Researcher: The target is a DUF3572 family protein from Rhizobium. Its site is a mostly helical surface mixing charged and nonpolar side chains, and the binder is an antibody Fv.

Target sequence: MKNRDIPPGAEETAVAVLGWLANEPDMLSRFLALSGVQPGQLREAVNDPGFLAGMLEFLMQHEPTLMAFCAATETKPETVVSAHQQYVRPSLDSGEY

Starting Fv: VH: EVQLVQSGAEVKKPGESLKISCKGSGYNFDDHLIGWVRQMPGKGLEWMGIILPALSSTRYSPSFQGQVTISADKSITTAYLQWSSLKASDTAMYYCARLTTQGGTVFIDLWGQGTLVTVSS VL: DIVMTQTPLSSPVTLGQPASISCRSSQSLVDNFGDTFLSWLQQRPGQPPRLLIYEASNRASGVPDRFSGSGAGTDFTLKISRVEAEDVGVYYCMQTDESPYTFGGGTKVEIK

In silico complex, binder last:
């Protein structure tokens, strides 16, 4: 799963979102409910680019949550949107197998 | 058997400390969150806060922020609720509650039996 | 905070007759994906609460089919089709849509 061509800035943003959510267990619970991932599976799930893309989309779909993250971490909302785009963008150089 | 078993009733004086426990058994402790709920005598239910034991992360209801400490020890599958200095107004029944995130929503699917805390001056 | 308003406060019911409990939230409990963050709990005298209904209408395991939940958005109803002696207790709605989680004030069901 780490073979995806994710730019370092997008990965850094996803890690920041995850670190923020880790300190927000009630919000994290809501995301985990939507993703079908149990809390005990979290360490393994974070290695899946699809999980991280879903996490970024979760923030983007609920503006109060997105703004809370951005305020807490001094991140612009555009950075989250850009990171999400990088995770869902088809790789031009992918092996595809 | 899946259950949450809480520590026994406590009779304390104002100013004393207290730590009560909630032991989960019969399930994977890391797969769930644990919440704490207060019920004052003759009153309804109040959410106090939540812990995710897998990450040791907590969130308190604003009314309880700074008033209690929620913690967990995964090695013995136990969550804790703790006061550094009890007040008479802390007299209540305290429940631990397991939350599940399966099924697209969040809900409490299991309750402890409760711990009665009596604080009398 | 989401305010949860329950009515009635007390519901004395003749054995075998229906009971209906209303819960209204101060904002919608349905998310953008269509999931509902509303539960119903029962607390019998001297006992801890137990789950009756999750996601507004799904009965928890072991809950008799005389209990049913309905509603959407901000208005929710718990119905007991035929009240039995064991149904005496206090019923709470609970929202898990936003922190802090909040409960309704409770409805006492009793046999008259």
């Amino acid at each position: 799963m780490k073979n995806r061509d994710i730019p370092p800035g997008a990965e850094e943003t996803a890690v920041a979102v995850l670190g923020w959510l880790a300190n927000e267990p009630d919000m994290l619970s809501r995301f985990l409910a939507l993703s079908g991932v149990q809390p005990g599976q979290l360490r393994e799930a974070v290695n899946d680019p699809g999980f991280l893309a879903g996490m970024l989309e979760f923030l983007m779909q609920h503006e109060p949550t997105l703004m809370a993250f951005c305020a807490a971490t001094e991140t612009k909302p555009e950075t989250v949107v850009s990171a999400h785009q990088q995770y869902v963008r088809p790789s031009l150089d992918s092996g595809e197998y | 058997e899946v259950q949450l078993v809480q520590s026994g009733a406590e009779v304390k004086k104002p100013g004393e400390s207290l730590k009560i426990s909630c032991k989960g058994s019969g399930y994977n402790f890391d797969d769930h969150l644990i919440g704490w709920v207060r019920q004052m005598p003759g009153k309804g239910l109040e959410w106090m806060g939540i812990i995710l034991p897998a990450l040791s992360s907590t969130r308190y209801s604003p009314s309880f922020q700074g008033q209690v400490t929620i913690s967990a020890d995964k090695s013995i599958t136990t969550a804790y609720l703790q006061w550094s200095s009890l007040k008479a107004s802390d007299t209540a029944m305290y429940y631990c509650a397991r939350l599940t995130t399966q099924g697209g929503t969040v809900f409490i699917d299991l309750w402890g039996q409760g711990t009665l805390v009596t604080v009398s001056s | 905070d989401i305010v949860m308003t329950q009515t009635p406060l007390s519901s004395p019911v003749t054995l075998g007759q229906p009971a209906s409990i209303s819960c209204r939230s101060s904002q919608s409990l349905v998310d953008n994906f269509g999931d509902t963050f509303l539960s119903w709990l029962q607390q019998r005298p001297g006992q801890p609460p137990r789950l009756l209904i999750y996601e507004a209408s799904n009965r928890a395991s072991g809950v008799p089919d005389r209990f049913s939940g309905s509603g959407a958005g901000t208005d929710f109803t718990l119905k007991i089709s035929r009240v039995e002696a064991e149904d005496v207790g206090v019923y709470y709605c609970m929202q898990t849509d936003e922190s802090p989680y909040t409960f309704g004030g409770g409805t006492k069901v009793e046999i008259k």

Modeller: All structures here are computed, so every effect on binding is a prediction rather than a measurement. Numbering is sequential along each chain. The heavy chain covers target residues between A22 and G40, while the light chain meets target D26, R30, L34 and Q61. Each mutant is compared with the baseline, the best design so far.

Researcher: What does light F33Y do?

Modeller: It gives a better predicted binder and becomes the baseline. The phenylalanine in CDR-L1 rests against target L34. Tyrosine keeps that contact and also reaches target Q61, whose polar side chain may suit the added hydroxyl. Nearby, light D31 gains a salt bridge to target R30.

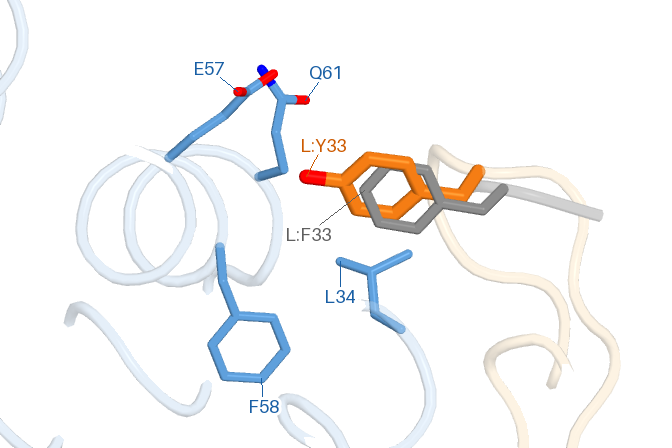
Light F33Y, with the old side chain gray, the new one orange, and target L34, E57, F58 and Q61 blue. Dashes in these pictures mark polar contacts in a single prediction; only those that persist from model to model count as bonds in the text.

Researcher: And heavy D31Y + light Y33V?

Modeller: That mutant is a far poorer predicted binder. In the baseline, heavy D31 in CDR-H1 lies against target Q38 and hydrogen-bonds to the backbone of target G40, while light Y33 covers target L34 and Q61. The mutant cannot be placed reliably. A bulky ring might disrupt the first patch and a short valine might fall short of the second, but their effects cannot be separated.

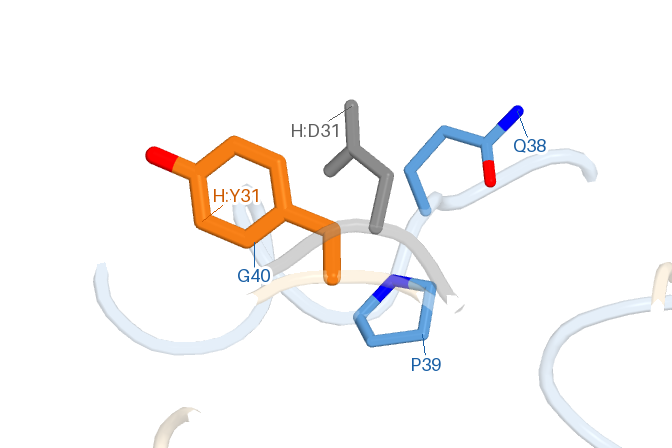
Heavy D31Y laid onto the baseline pose, beside target Q38, P39 and G40.

Researcher: How does heavy I50M + heavy T105S fare?

Modeller: It is a poorer predicted binder. Heavy I50 in CDR-H2 sits against target P25, whereas methionine meets target D26, plausibly a less suitable partner for a nonpolar side chain. In CDR-H3, heavy T105 only grazes target A33, and serine makes no lasting contact. Either substitution could be responsible.

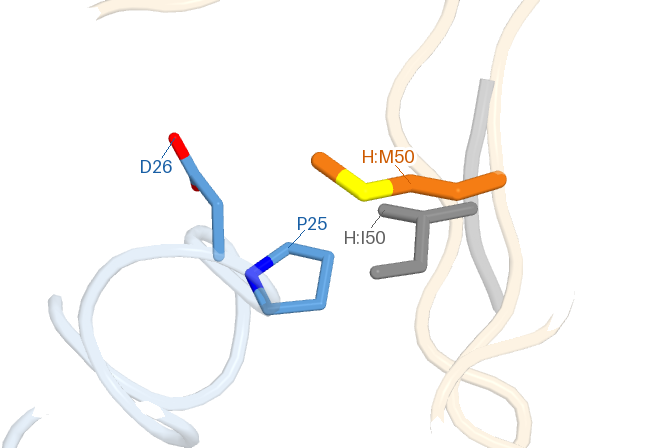
Heavy I50M with target P25 and D26.

Researcher: What about heavy D31N?

Modeller: The result is a far poorer predicted binder. Asparagine hydrogen-bonds to target Q38 and touches P39, replacing aspartate's bond to the G40 backbone. The pose shifts, and although some contacts form elsewhere, heavy D30 loses its backbone bond to target G40, heavy L55 leaves target A22, and heavy T101 leaves target A33. The carboxylate seems to hold the loop in register in a way the similarly sized amide cannot.

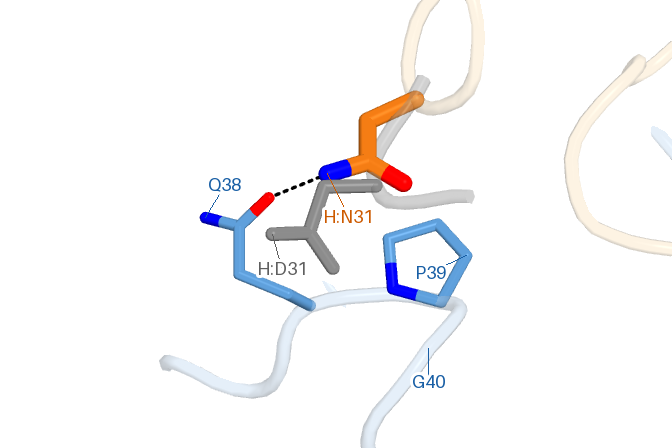
Heavy D31N with target Q38, P39 and G40.

Researcher: What happens with heavy G104I?

Modeller: It makes a poorer predicted binder. This CDR-H3 glycine shares a backbone hydrogen bond with target A33. Isoleucine instead lies against target F58 and H62, and the binder shifts. New packing appears, but heavy D30 and D31 lose their bonds to target G40, and heavy D31 leaves target Q38. The added bulk apparently costs more than it brings.

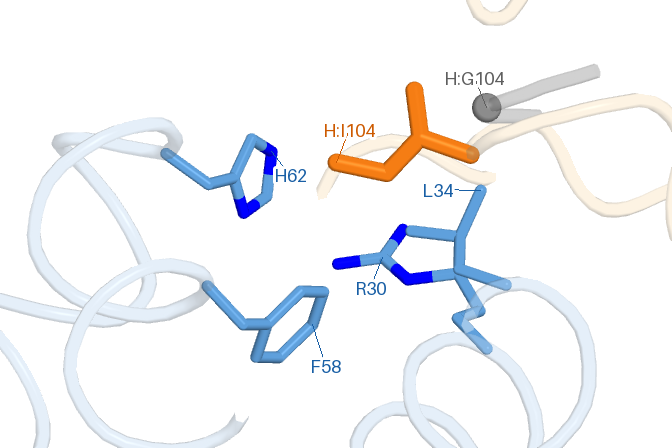
Heavy G104I, with the old binder laid onto the new pose, near target R30, L34, F58 and H62.

Researcher: And heavy S57L + light E98D?

Modeller: This is a far poorer predicted binder, with no dependable pose. Heavy S57 in CDR-H2 hydrogen-bonds to the backbone of target A22 and sits against P25. Leucine is larger and has no hydroxyl. Light E98 in CDR-L3 only brushes target P64, so the heavy substitution is the likelier cause, though it is not isolated.

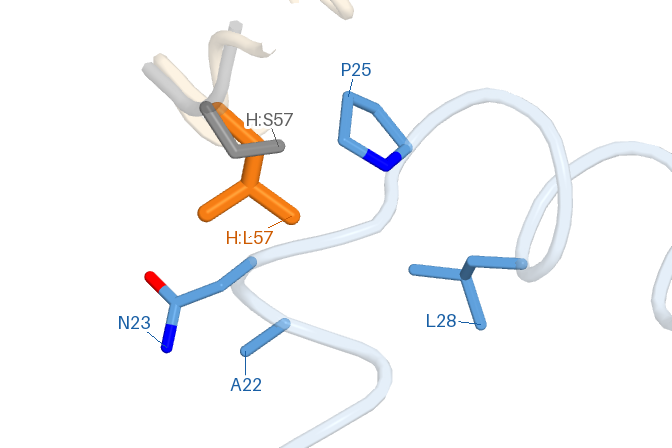
Heavy S57L with target A22, N23, P25 and L28.

Researcher: What comes of heavy L33N + light N32R?

Modeller: A poorer predicted binder. In CDR-H1, leucine's packing against target P25 and S29 gives way to hydrogen bonds with them. In CDR-L1, arginine keeps asparagine's bond to the target Q61 backbone, adds one to the F58 backbone, and lies along target F58, Q61 and H62. Heavy V106 loses contact with target S29. The new bonds may not repay the cost of stripping water from polar groups, but neither substitution can be blamed alone.

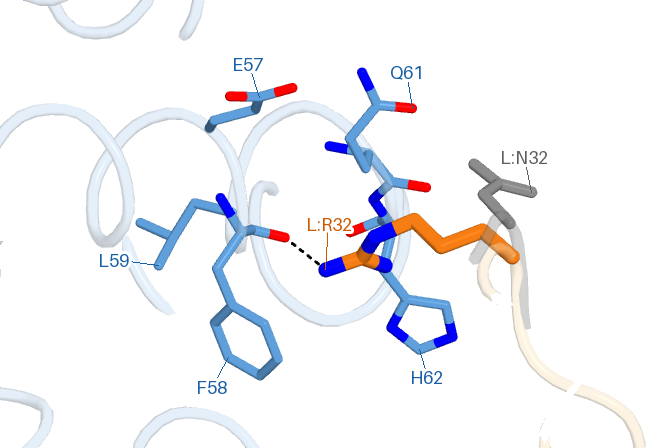
Light N32R with target E57, F58, L59, Q61 and H62.

Researcher: How about light S99E?

Modeller: It is a far poorer predicted binder. This CDR-L3 serine nestles against target D26 and hydrogen-bonds to it. The mutant's placement is uncertain, but glutamate would bring a longer, negative side chain beside that aspartate, so crowding and repulsion are both plausible.

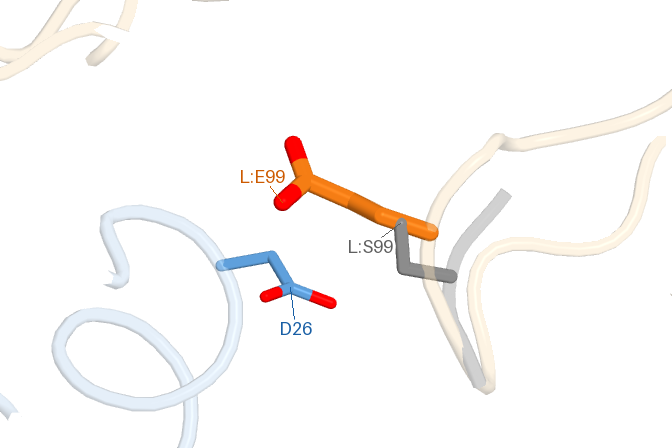
Light S99E with target D26.

Researcher: What does heavy A54V + light F37Y give?

Modeller: A better predicted binder, and both substitutions join the baseline. In CDR-H2, alanine hardly reaches target P39, while valine packs against it, a natural match for proline's nonpolar ring. At light position 37 in CDR-L1, either aromatic ring rests on target R30. Heavy Q102 gains contact with target Q38, and light D31 loses its salt bridge to target R30. Fuller packing could explain the gain, but the credit belongs to the pair.

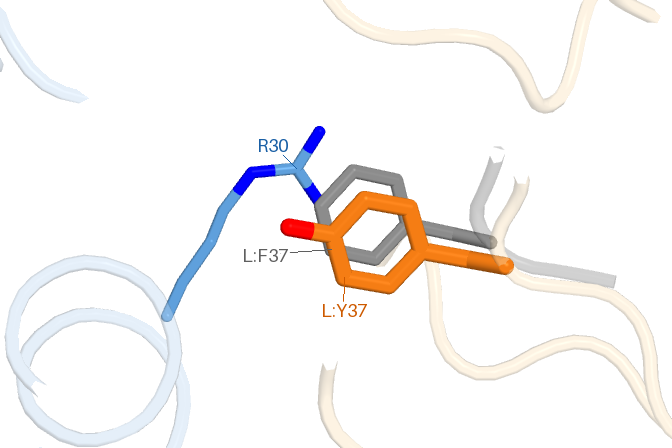
Light F37Y with target R30.

Researcher: And light D35N?

Modeller: This mutant is a better predicted binder and takes over as the baseline. Aspartate and asparagine both just skim target L34 from CDR-L1. The substitution removes a negative charge at the edge of the interface, but the contacts do not explain the improvement.

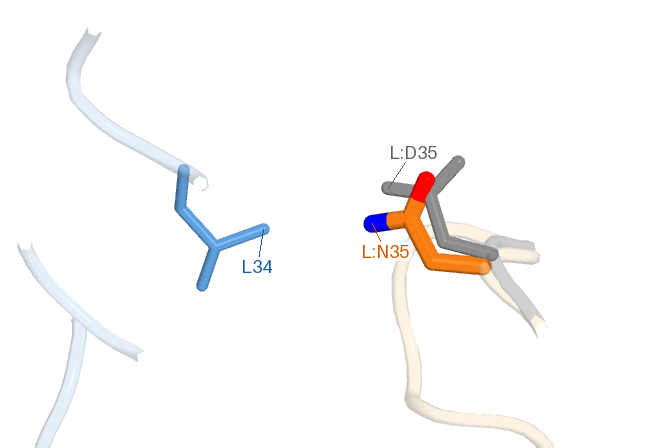
Light D35N with target L34.

Researcher: How does light S99R compare?

Modeller: It comes out a far poorer predicted binder, without a trustworthy pose. Arginine could in principle pair with target D26, serine's hydrogen-bond partner. Since long side chains of either charge fare badly here, the likelier requirement is a small residue that can bond at close range.

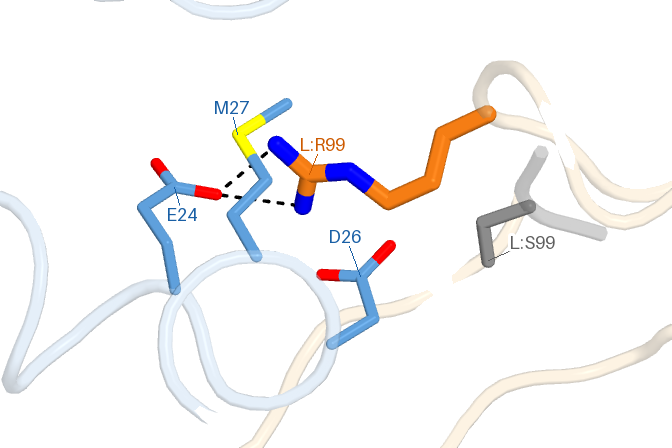
Light S99R with target E24, D26 and M27.

Researcher: What about heavy S57W?

Modeller: Tryptophan makes a far poorer predicted binder, and its own contacts cannot be read reliably. The baseline serine fits against target N23 and P25 while bonding to the A22 backbone. Like leucine, tryptophan adds bulk and removes the hydroxyl, which suggests a tight spot suited to a small hydrogen-bond donor.

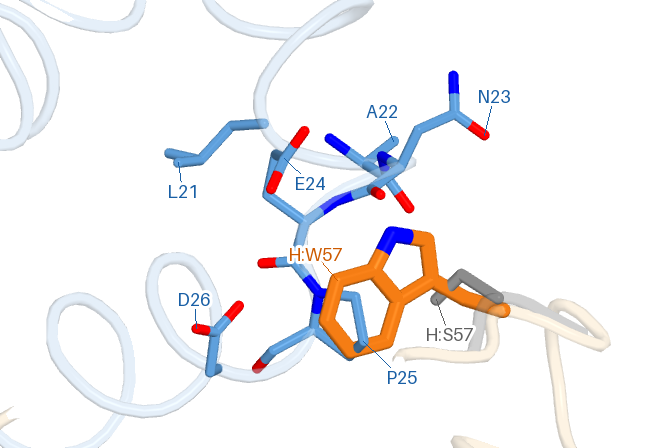
Heavy S57W laid onto the baseline pose, beside target L21 through D26.

Researcher: What does heavy D31N do on the current baseline?

Modeller: Again the mutant is a far poorer predicted binder, this time with no settled pose. The baseline aspartate still touches target Q38 and bonds to the G40 backbone. The substitutions adopted since do not appear to make it dispensable.

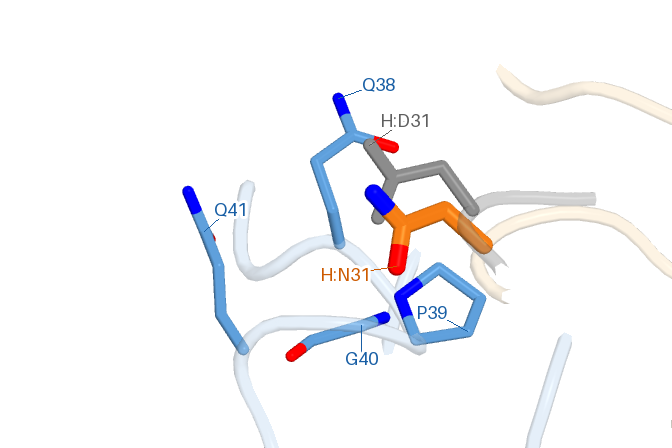
Heavy D31N laid onto the baseline pose, beside target Q38, P39, G40 and Q41.

Researcher: And heavy D31S?

Modeller: That too is a far poorer predicted binder, and its position on the target is unclear. Serine can hydrogen-bond, but it is shorter than aspartate and uncharged. Together with asparagine and the tyrosine-containing pair, it suggests that the patch at target Q38 and G40 needs the carboxylate's charge and geometry.

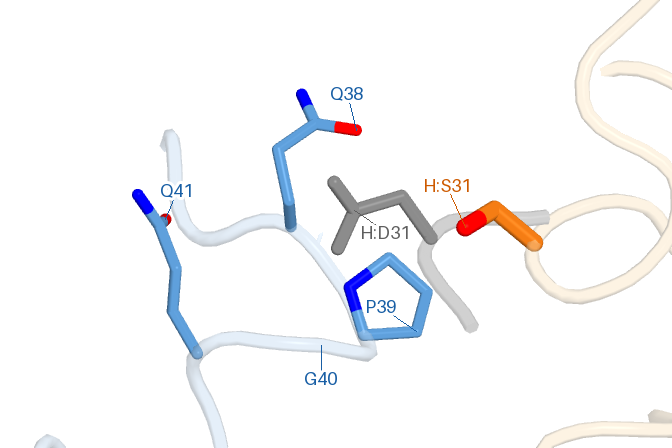
Heavy D31S with target Q38, P39, G40 and Q41.

Researcher: What happens with light Y37F + light N58T?

Modeller: Predicted binding is essentially unchanged, so the baseline stays. Either ring lies on target R30, and light position 58 in CDR-L2 has no consistent target contact with either residue. Heavy I50 picks up target D26, and heavy G104 gains a backbone bond to target A33. The tyrosine hydroxyl seems to matter little, which hints that heavy A54V drove the earlier paired gain, though the accompanying light N58T leaves that open.

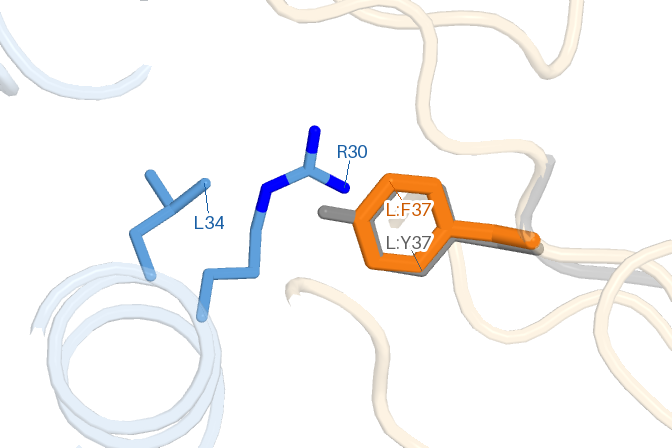
Light Y37F with target R30 and L34.

Researcher: Which design is best overall?

Modeller: The one carrying heavy A54V + light F33Y + light D35N + light F37Y. It is a far better predicted binder than the start, and its interface is modelled with confidence.

Final Fv: VH: EVQLVQSGAEVKKPGESLKISCKGSGYNFDDHLIGWVRQMPGKGLEWMGIILPVLSSTRYSPSFQGQVTISADKSITTAYLQWSSLKASDTAMYYCARLTTQGGTVFIDLWGQGTLVTVSS VL: DIVMTQTPLSSPVTLGQPASISCRSSQSLVDNYGNTYLSWLQQRPGQPPRLLIYEASNRASGVPDRFSGSGAGTDFTLKISRVEAEDVGVYYCMQTDESPYTFGGGTKVEIK

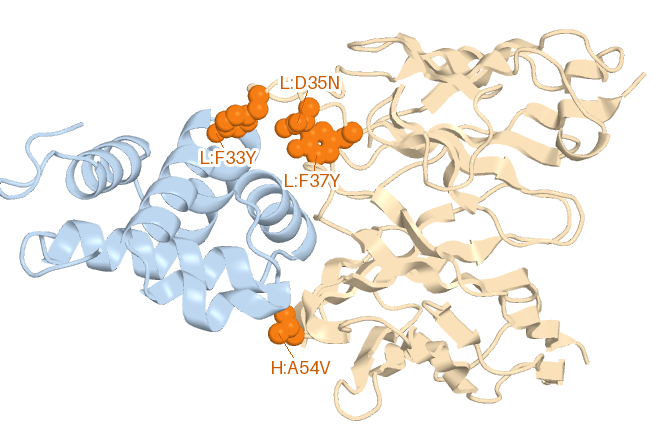
The whole final complex, with the target pale blue, the binder pale orange, and side chains that differ from the start as orange spheres.

Researcher: What does this target want from a binder?

Modeller: The predictions favor closely fitted polar anchors: aspartate at heavy 31 for the target G40 backbone, serine at heavy 57 for the target A22 backbone, and serine at light 99 for target D26. The final model also has salt bridges from heavy R59 to target E24 and D26, and from light D97 to target R30, though no mutant tests them.

Around those anchors, they favor nonpolar packing, with heavy L33 and I50 on target P25 and heavy L52 and V54 on target P39. On the light chain they prefer tyrosine at 33 across target L34 and Q61 and asparagine over aspartate at 35, and they accept either phenylalanine or tyrosine at 37 against target R30. They argue against replacing heavy D31, even with asparagine, putting large side chains in place of either serine, or adding bulk at heavy G104. Extra contacts tend not to help predicted binding when they displace the ones that position the binder.